Interviewer: What part of the target does the binder cover?

Designer: A mostly helical surface with an adjoining loop, where nonpolar side chains lie among arginines. The target is a PadR N-terminal domain-containing transcription regulator from the TACK group.

Interviewer: The target sequence is: MFYHHERHFDCHYRRRGPGHSIMPVRGLLHLAILKIVKEGPTYGSEIQRILKERFSIDVPRAIIYSLLQRLEGHGLLVSTWDTSGRGPARRVYRITEEGEDYLKDALEKLSQVRDMIDRLTSS

The starting design, a 70-residue minibinder, is: SLPVPERLRAELDGLLRTLRADPSEAVIDAVFAGFVRIGYALQRDPPDDEELLRIFFDAYDEYEDIVDAN

Predicted complex (target, then binder):
């Protein structure tokens, strides 16, 4: 079952149309990625696992890597190479203060939409 | 017929042309699903070189640019 949510800020999925779709999956994906990274520095492959297991969002790694690069380009994330392990170096993402502010504002707006939906769907 | 990188470019270009012609919410979602399907195909059967992945990344980055502009 597939549905969509509208993003709230300049997080690159701002809709001009009516609210026939609350937010597309793409917009929820960006917010879920920010939330995961806010909870602790992490890698792209780990983000894919958490998205699937915790958020039921099933997308290929290539899209996740592209979104991480875009979020970093907009200053919401930063990354460094982690060479401390025995395997290949891995890119570790961390949330920025701008990213935390963006995420907070977006989640507050989603909470308002949720409350409206609850009022509309209550018996 | 066309080599694999050329077929991938053509398929991704088709998705992007569809989006540019009609950047409606429904088309944004349908084209996103197309990118997801292709991305999983590449993940399931990874290419031997970076060219196919780079083509996919560039196309998806353009998808995001188009969505942000509309």
């Amino acid at each position: 079952m597939f549905y969509h949510h509208e993003r709230h800020f300049d997080c690159h999925y701002r809709r001009r149309g009516p609210g026939h779709s609350i937010m597309p999956v793409r917009g929820l994906l960006h917010l879920a990625i920010l939330k995961i990274v806010k909870e602790g520095p992490t890698y792209g492959s780990e983000i894919q696992r958490i998205l699937k297991e915790r958020f039921s969002i099933d997308v290929p790694r290539a899209i996740i890597y592209s979104l991480l690069q875009r979020l970093e380009g907009h200053g919401l994330l930063v990354s460094t190479w982690d060479t401390s392990g025995r395997g290949p170096a891995r890119r570790v993402y961390r949330i920025t203060e701008e990213g935390e502010d963006y995420l907070k504002d977006a989640l507050e707006k989603l909470s308002q939409v949720r409350d409206m939906i609850d009022r509309l769907t209550s018996s | 017929s066309l080599p694999v990188p050329e077929r991938l470019r053509a398929e991704l270009d088709g998705l992007l042309r569809t989006l540019r012609a009609d950047p409606s919410e429904a088309v944004i979602d349908a084209v996103f699903a197309g990118f997801v399907r292709i991305g999983y195909a590449l993940q399931r059967d990874p290419p031997d070189d970076e060219e196919l992945l780079r083509i996919f990344f560039d196309a998806y980055d353009e998808y995001e640019d188009i969505v942000d502009a509309n």

What kind of evidence are we discussing?

Designer: Every structure, and every gain, loss or neutral effect, is a computed estimate rather than a measurement. Each mutant is compared with the baseline, the best design up to that point.

Interviewer: What does p.Phe56Thr do in the binder's third helix?

Designer: It brings a large predicted loss. Phe56 rests against the target's Ala62 and Ile63, whereas threonine keeps no lasting contact and the binder shifts. A small, partly polar side chain probably cannot cover that nonpolar patch.

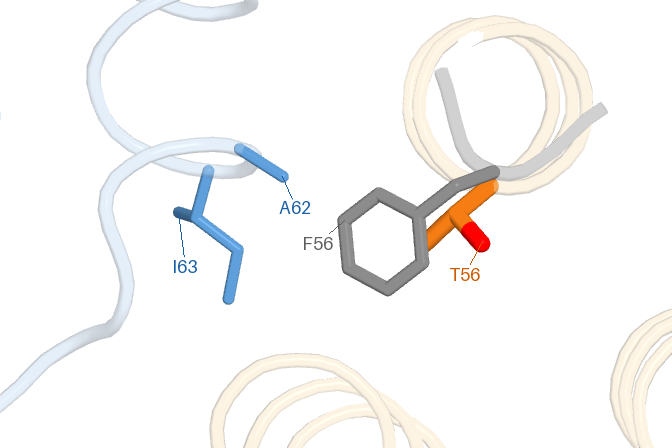
The p.Phe56Thr edit beside target Ala62 and Ile63, with the old side chain gray, the new one orange and target residues blue. These views use one predicted model apiece and draw its polar contacts as dashes; the discussion ignores those that don't recur across predictions.

Interviewer: And p.Gln43Leu, in the second helix?

Designer: Predicted binding is far weaker. Gln43 lies against the target's Arg61 and hydrogen-bonds to its backbone and to target Gln48. Leucine's side chain cannot make such bonds, which may be why the mutant has no reliable placement on the target.

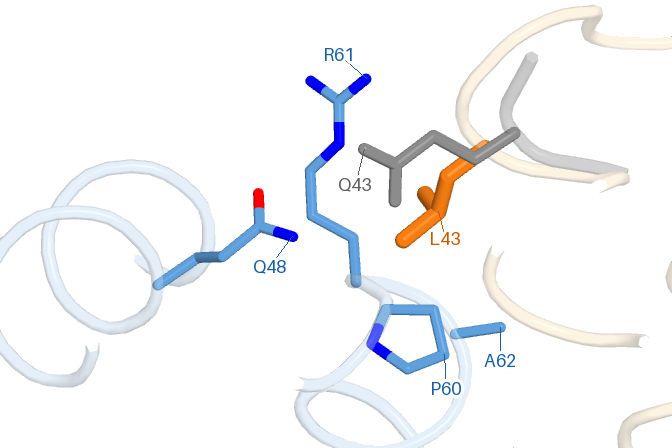
The p.Gln43Leu mutant laid onto the baseline's position, near target Gln48, Pro60, Arg61 and Ala62.

Interviewer: How does p.Val36Phe fare in that same helix?

Designer: It underperforms in silico by a wide margin. Val36 sits against Pro60 in the target's loop, and with phenylalanine the binding arrangement becomes uncertain. The ring may be too bulky for a space that valine fits.

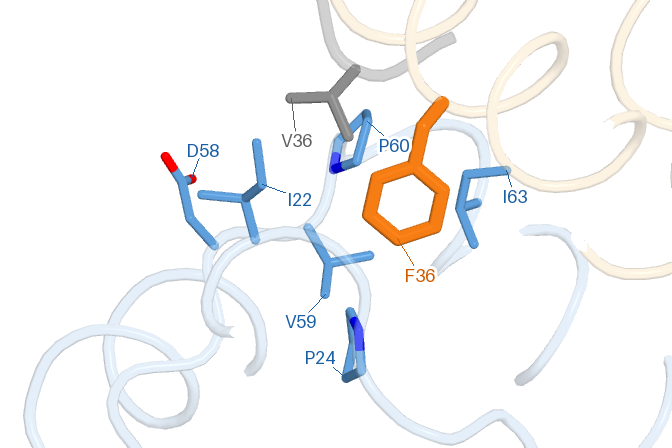
The p.Val36Phe edit among target Ile22, Pro24, Asp58, Val59, Pro60 and Ile63.

Interviewer: What about p.Pro23Leu, in a binder loop?

Designer: The predicted loss is large, and no dependable complex emerges. Pro23 has no persistent target contact, so the interface doesn't explain this. Proline restricts the backbone and may help position the second helix.

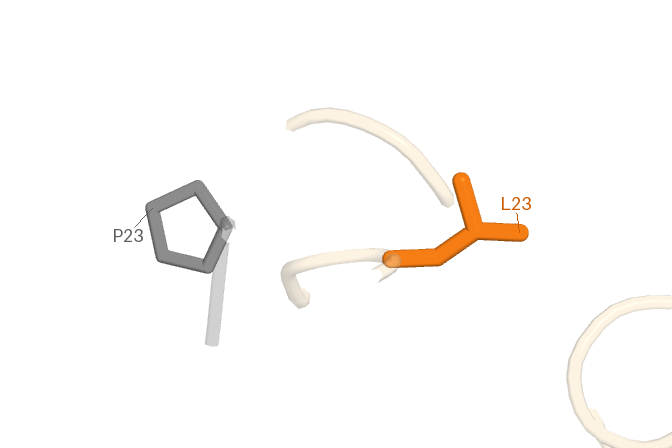
The p.Pro23Leu mutant laid onto the baseline's position, with no target residue near enough to draw.

Interviewer: What happens with p.Gly39Ser, in the second helix?

Designer: Predicted binding is much weaker. Gly39 only grazes the target's Pro60, and the serine mutant cannot be placed with confidence. Having no side chain may be what lets the helix approach so closely.

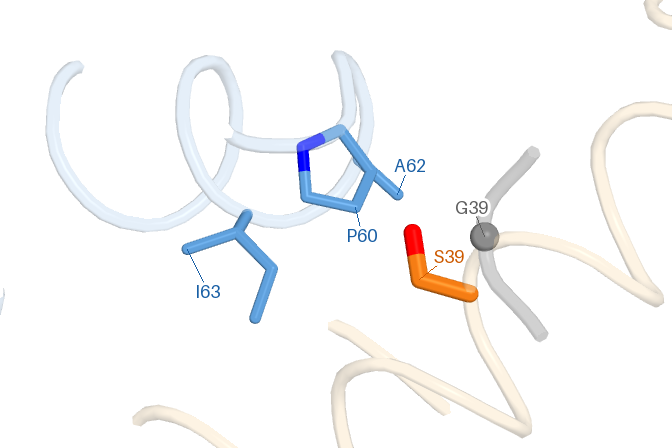
The p.Gly39Ser edit near target Pro60, Ala62 and Ile63.

Interviewer: And p.Gln43Tyr?

Designer: This mutant heavily underperforms in silico. Glutamine's bonds to target Gln48 and Arg61 give way to an uncertain arrangement. Tyrosine can hydrogen-bond, but its hydroxyl sits beyond a rigid ring, so I infer that size and shape matter here as well as polarity.

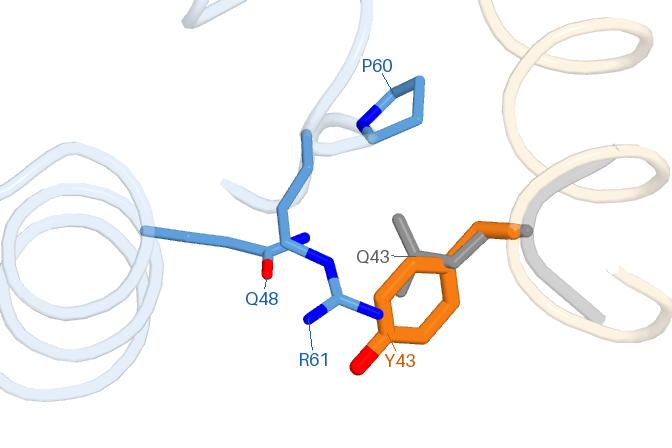
The p.Gln43Tyr mutant laid onto the baseline's position, near target Gln48, Pro60 and Arg61.

Interviewer: What does p.Gln43Glu do?

Designer: It outperforms the starting design in silico and becomes the baseline. Glutamate still lies against target Arg61 and bonds to its backbone, though the Gln48 bond is absent in this model. Elsewhere, the target's Arg26 gains a contact with binder Ile28 and trades its salt bridge with binder Glu64 for one with Asp29. Unlike leucine or tyrosine, glutamate preserves glutamine's shape, and its negative charge plausibly suits the neighboring arginine.

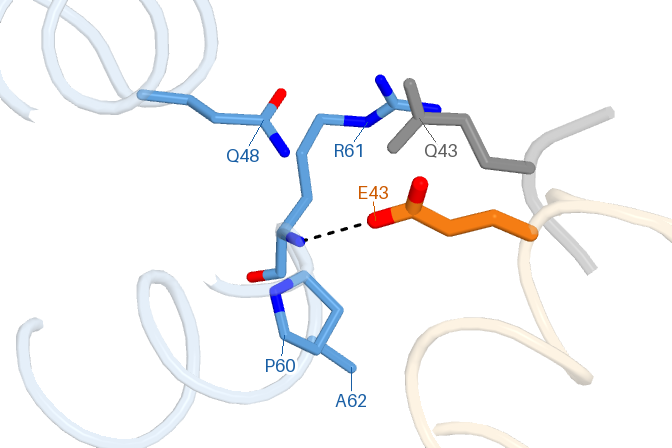
The p.Gln43Glu edit beside target Gln48, Pro60, Arg61 and Ala62.

Interviewer: How about p.Phe35Met, also in the second helix?

Designer: Predicted binding is essentially unchanged, so the baseline keeps Phe35. Both side chains merely brush the target's Ile63, suggesting that the ring contributes little there.

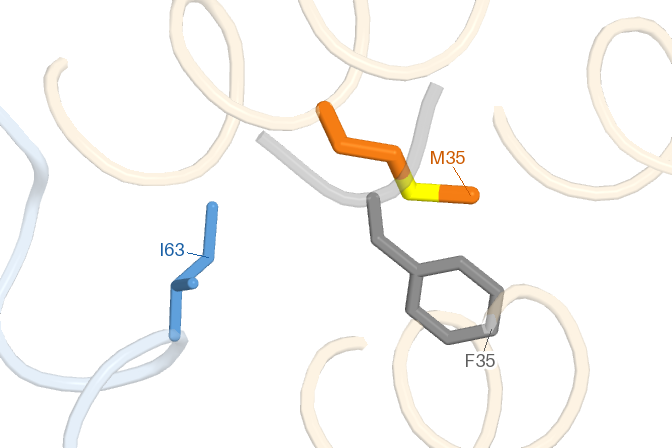
The p.Phe35Met edit beside target Ile63.

Interviewer: And p.Asp68Tyr, late in the third helix?

Designer: It is neutral in silico and isn't kept. Asp68 forms a salt bridge with the target's Arg70, while tyrosine only skims target Arg26 and His30. The binder shifts, and its Tyr63 loses contact with Arg26. Binder Glu64 picks up a salt bridge to Arg70, which may compensate.

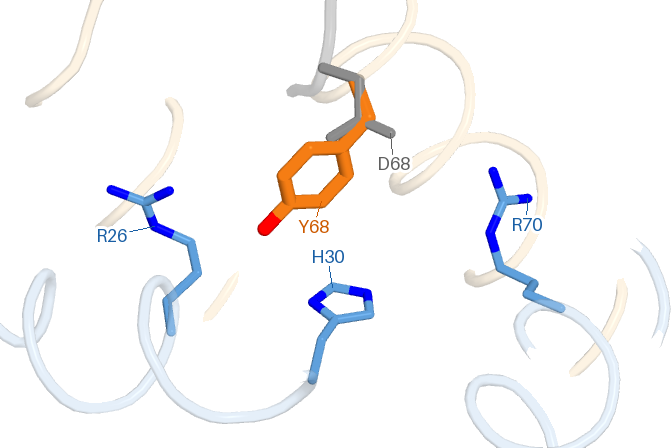
The p.Asp68Tyr edit near target Arg26, His30 and Arg70.

Interviewer: What comes of p.Phe56Ile?

Designer: A large predicted loss. Phenylalanine's fit against target Ala62 and Ile63 is replaced by a complex too uncertain to interpret. Isoleucine is nonpolar, so that property alone seems insufficient. Like threonine, it branches near the backbone and lacks the ring's reach.

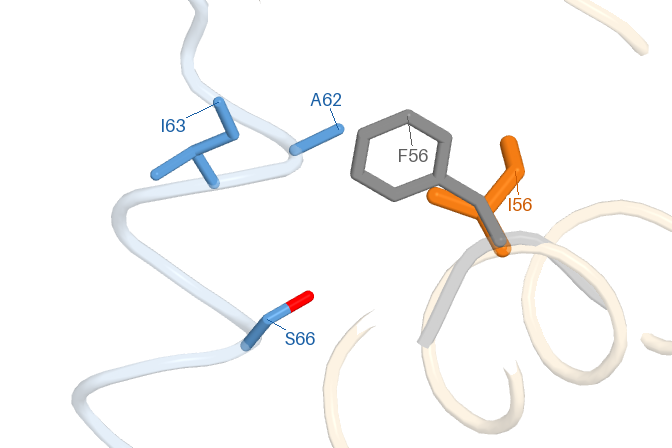
The p.Phe56Ile mutant laid onto the baseline's position, near target Ala62, Ile63 and Ser66.

Interviewer: And p.Tyr60Phe, a turn further along that helix?

Designer: Predicted binding is far weaker. Either ring lies against the target's Ile63, Ser66 and Leu67, so the local contacts don't explain it. Elsewhere, binder Asp29 loses its salt bridge to target Arg26, and binder Glu64 leaves target Leu67. The hydroxyl may support the wider arrangement indirectly.

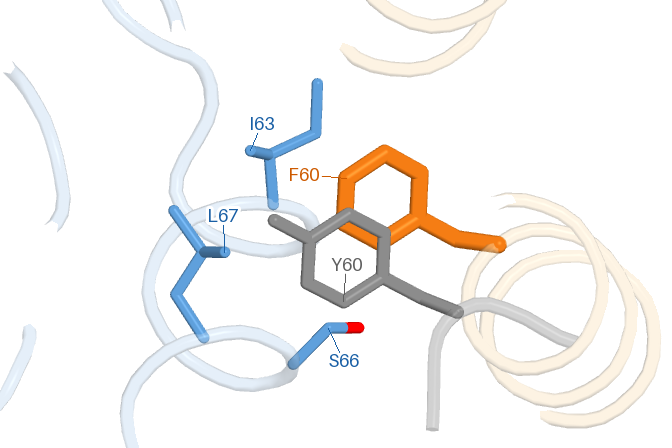
The p.Tyr60Phe edit against target Ile63, Ser66 and Leu67.

Interviewer: How does p.Phe35Leu compare?

Designer: It is about level in silico, and Phe35 stays. Leucine, like phenylalanine, makes only glancing contact with target Ile63. Binder Tyr40 loses its hydrogen bond to target Asp58, and binder Glu64 its contact with target Leu67, at no evident cost. Position 35 appears to tolerate various nonpolar side chains.

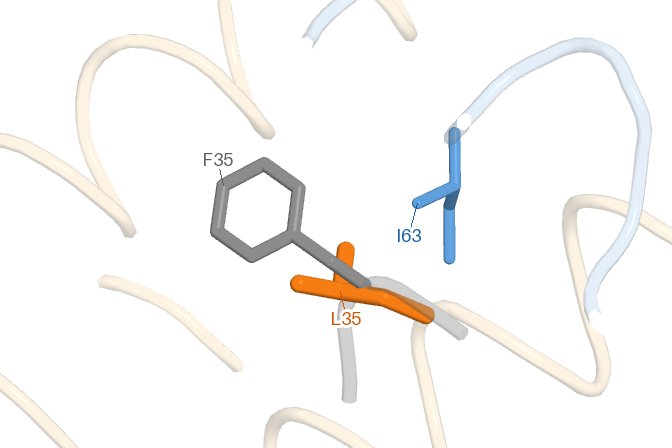
The p.Phe35Leu edit beside target Ile63.

Interviewer: What about p.Phe32Tyr, in the second helix?

Designer: It gives a predicted gain and joins Glu43 in the baseline. The ring still lies against the target's Arg26 and Ile63. Binder Glu25 gains a salt bridge to target Arg16, while binder Tyr40 loses its bond to target Asp58 and binder Tyr63 its contact with Arg26. A hydroxyl may suit this border between charged and nonpolar surface, but it shows no hydrogen bond to the target, so the cause is unclear.

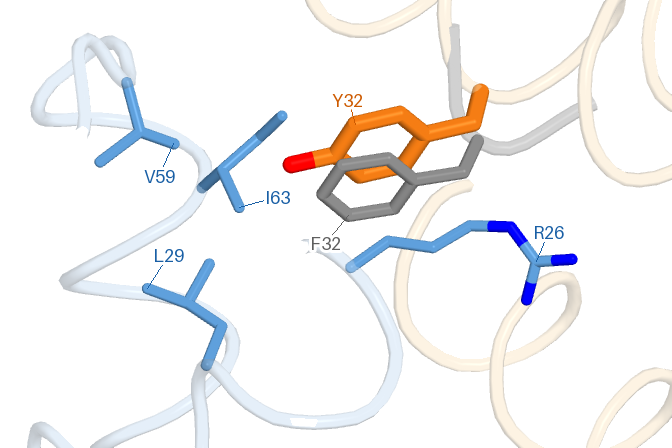
The p.Phe32Tyr edit among target Arg26, Leu29, Val59 and Ile63.

Interviewer: And p.Phe56Met?

Designer: The mutant underperforms in silico, so Phe56 remains. Methionine does reach target Ala62 and Ile63, and binder Tyr63 regains target Arg26. However, binder Tyr32 loses Ile63, and binder Glu25 parts from target Arg16. Methionine's length may explain why the loss is milder than with threonine or isoleucine, while a broad, rigid ring seems to fit best.

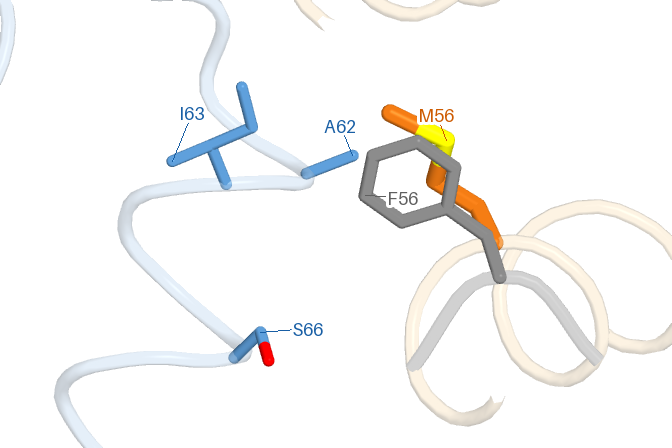
The p.Phe56Met edit near target Ala62, Ile63 and Ser66.

Interviewer: What does p.Phe57Ile do next door?

Designer: Predicted binding is stronger, and Ile57 enters the baseline with Tyr32 and Glu43. Phe57 touches the target's Ala62, Tyr65, Ser66 and Gln69. Isoleucine keeps Tyr65 and Ser66 and adds a backbone hydrogen bond to Ser66. Binder Leu53 now meets Ala62 and Tyr65, and the backbone of binder Asp61 also bonds to Ser66, although the bridge from binder Glu25 to target Arg16 goes. The compact side chain may let the helices settle closer together.

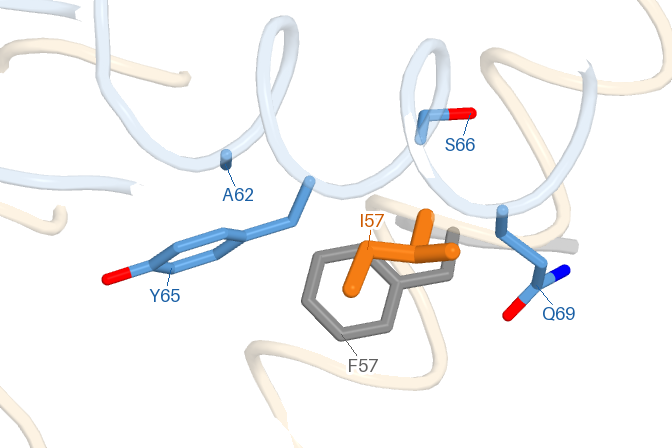
The p.Phe57Ile edit near target Ala62, Tyr65, Ser66 and Gln69.

Interviewer: And p.Ile57Met?

Designer: There is no appreciable predicted change, and Ile57 stays. Methionine keeps target Tyr65 but loses isoleucine's contact and backbone bond with Ser66. Backbone bonds from binder Asp61 to Ser66 and from binder Val67 to target Arg15 also disappear. Those bonds therefore seem dispensable, and replacing the bulky ring may be what matters at 57.

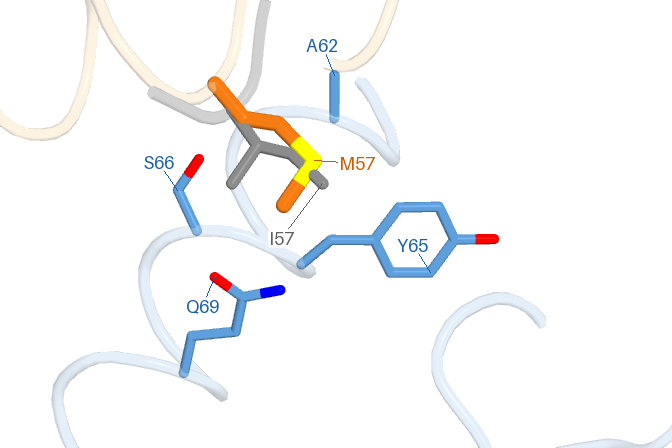
The p.Ile57Met edit near target Ala62, Tyr65, Ser66 and Gln69.

Interviewer: How does p.Asn70Glu fare, at the binder's tail?

Designer: It is neutral in silico, so the baseline stands. Neither side chain holds a lasting target contact, and binder Val67 loses its backbone bond to target Arg15. A negative charge probably offers little without a partner.

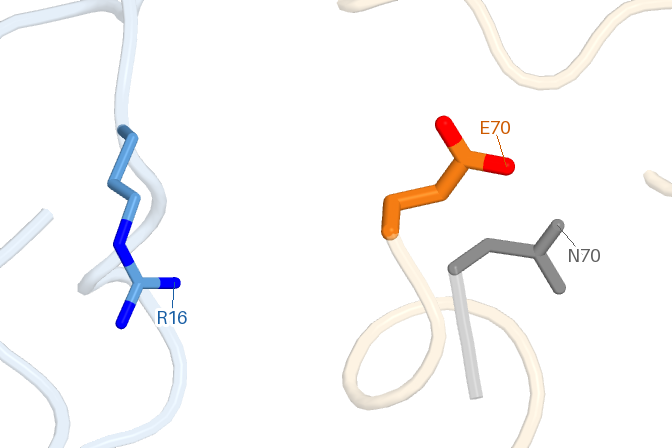
The p.Asn70Glu edit near target Arg16.

Interviewer: And p.Val67Ile, in the third helix?

Designer: Predicted binding is about the same, and Val67 is retained. Its backbone bond to target Arg15 vanishes, and isoleucine finds no stable contact instead. This edge of the interface appears to contribute little.

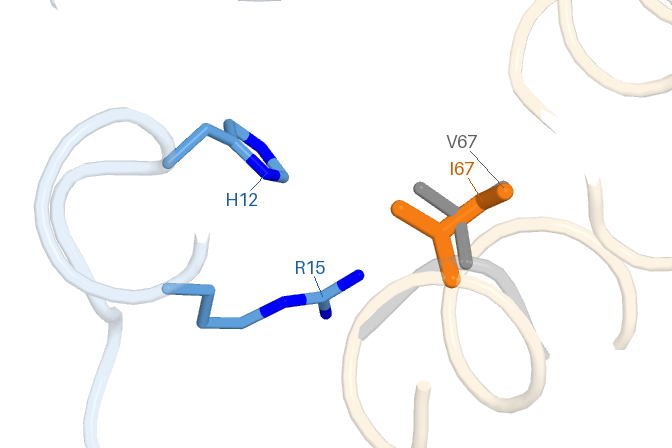
The p.Val67Ile edit near target His12 and Arg15.

Interviewer: Which design is best overall?

Designer: The one combining p.Gln43Glu, p.Phe32Tyr and p.Phe57Ile. It far outperforms the starting design in silico, with a confidently modelled interface.

Its sequence is: SLPVPERLRAELDGLLRTLRADPSEAVIDAVYAGFVRIGYALERDPPDDEELLRIFIDAYDEYEDIVDAN

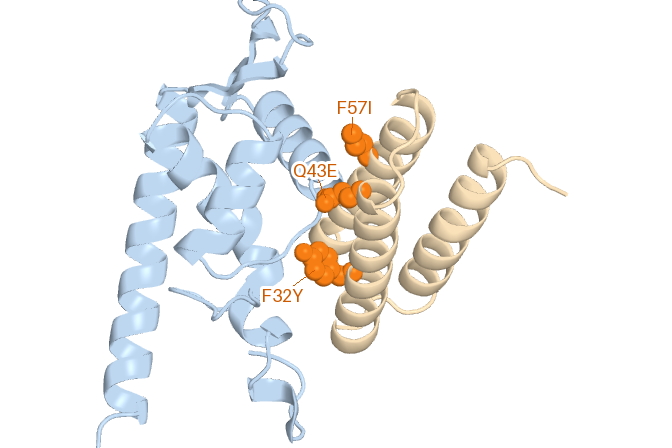
The whole final complex, with the target pale blue, the binder pale orange and side chains that differ from the start as orange spheres.

Interviewer: So what does this target want from a binder?

Designer: The predictions favor an aromatic center over the target's Ala62, Ile63 and Leu67, supplied by binder Phe56, Tyr60 and Tyr32. Beside it, they favor a nonaromatic hydrophobic residue at binder position 57, either isoleucine or methionine, facing target Tyr65. Around target Pro60, they favor the binder's small Val36 and Gly39, with Tyr40 bonding to the backbone of target Val59.

Acidic side chains meet the surrounding arginines. In the final model, binder Glu43 forms a salt bridge with target Arg61 and hydrogen-bonds to its backbone and to Gln48. Binder Asp29 pairs with target Arg26, and binder Asp61, Asp65 and Asp68 with target Arg70.

Binder positions 35, 67, 68 and 70 tolerate the replacements tried. The predictions argue against adding bulk at 36 or 39, putting leucine or tyrosine at 43, removing the ring at 56 or the hydroxyl at 60, and swapping Pro23 for leucine, even though that proline has no lasting contact with the target.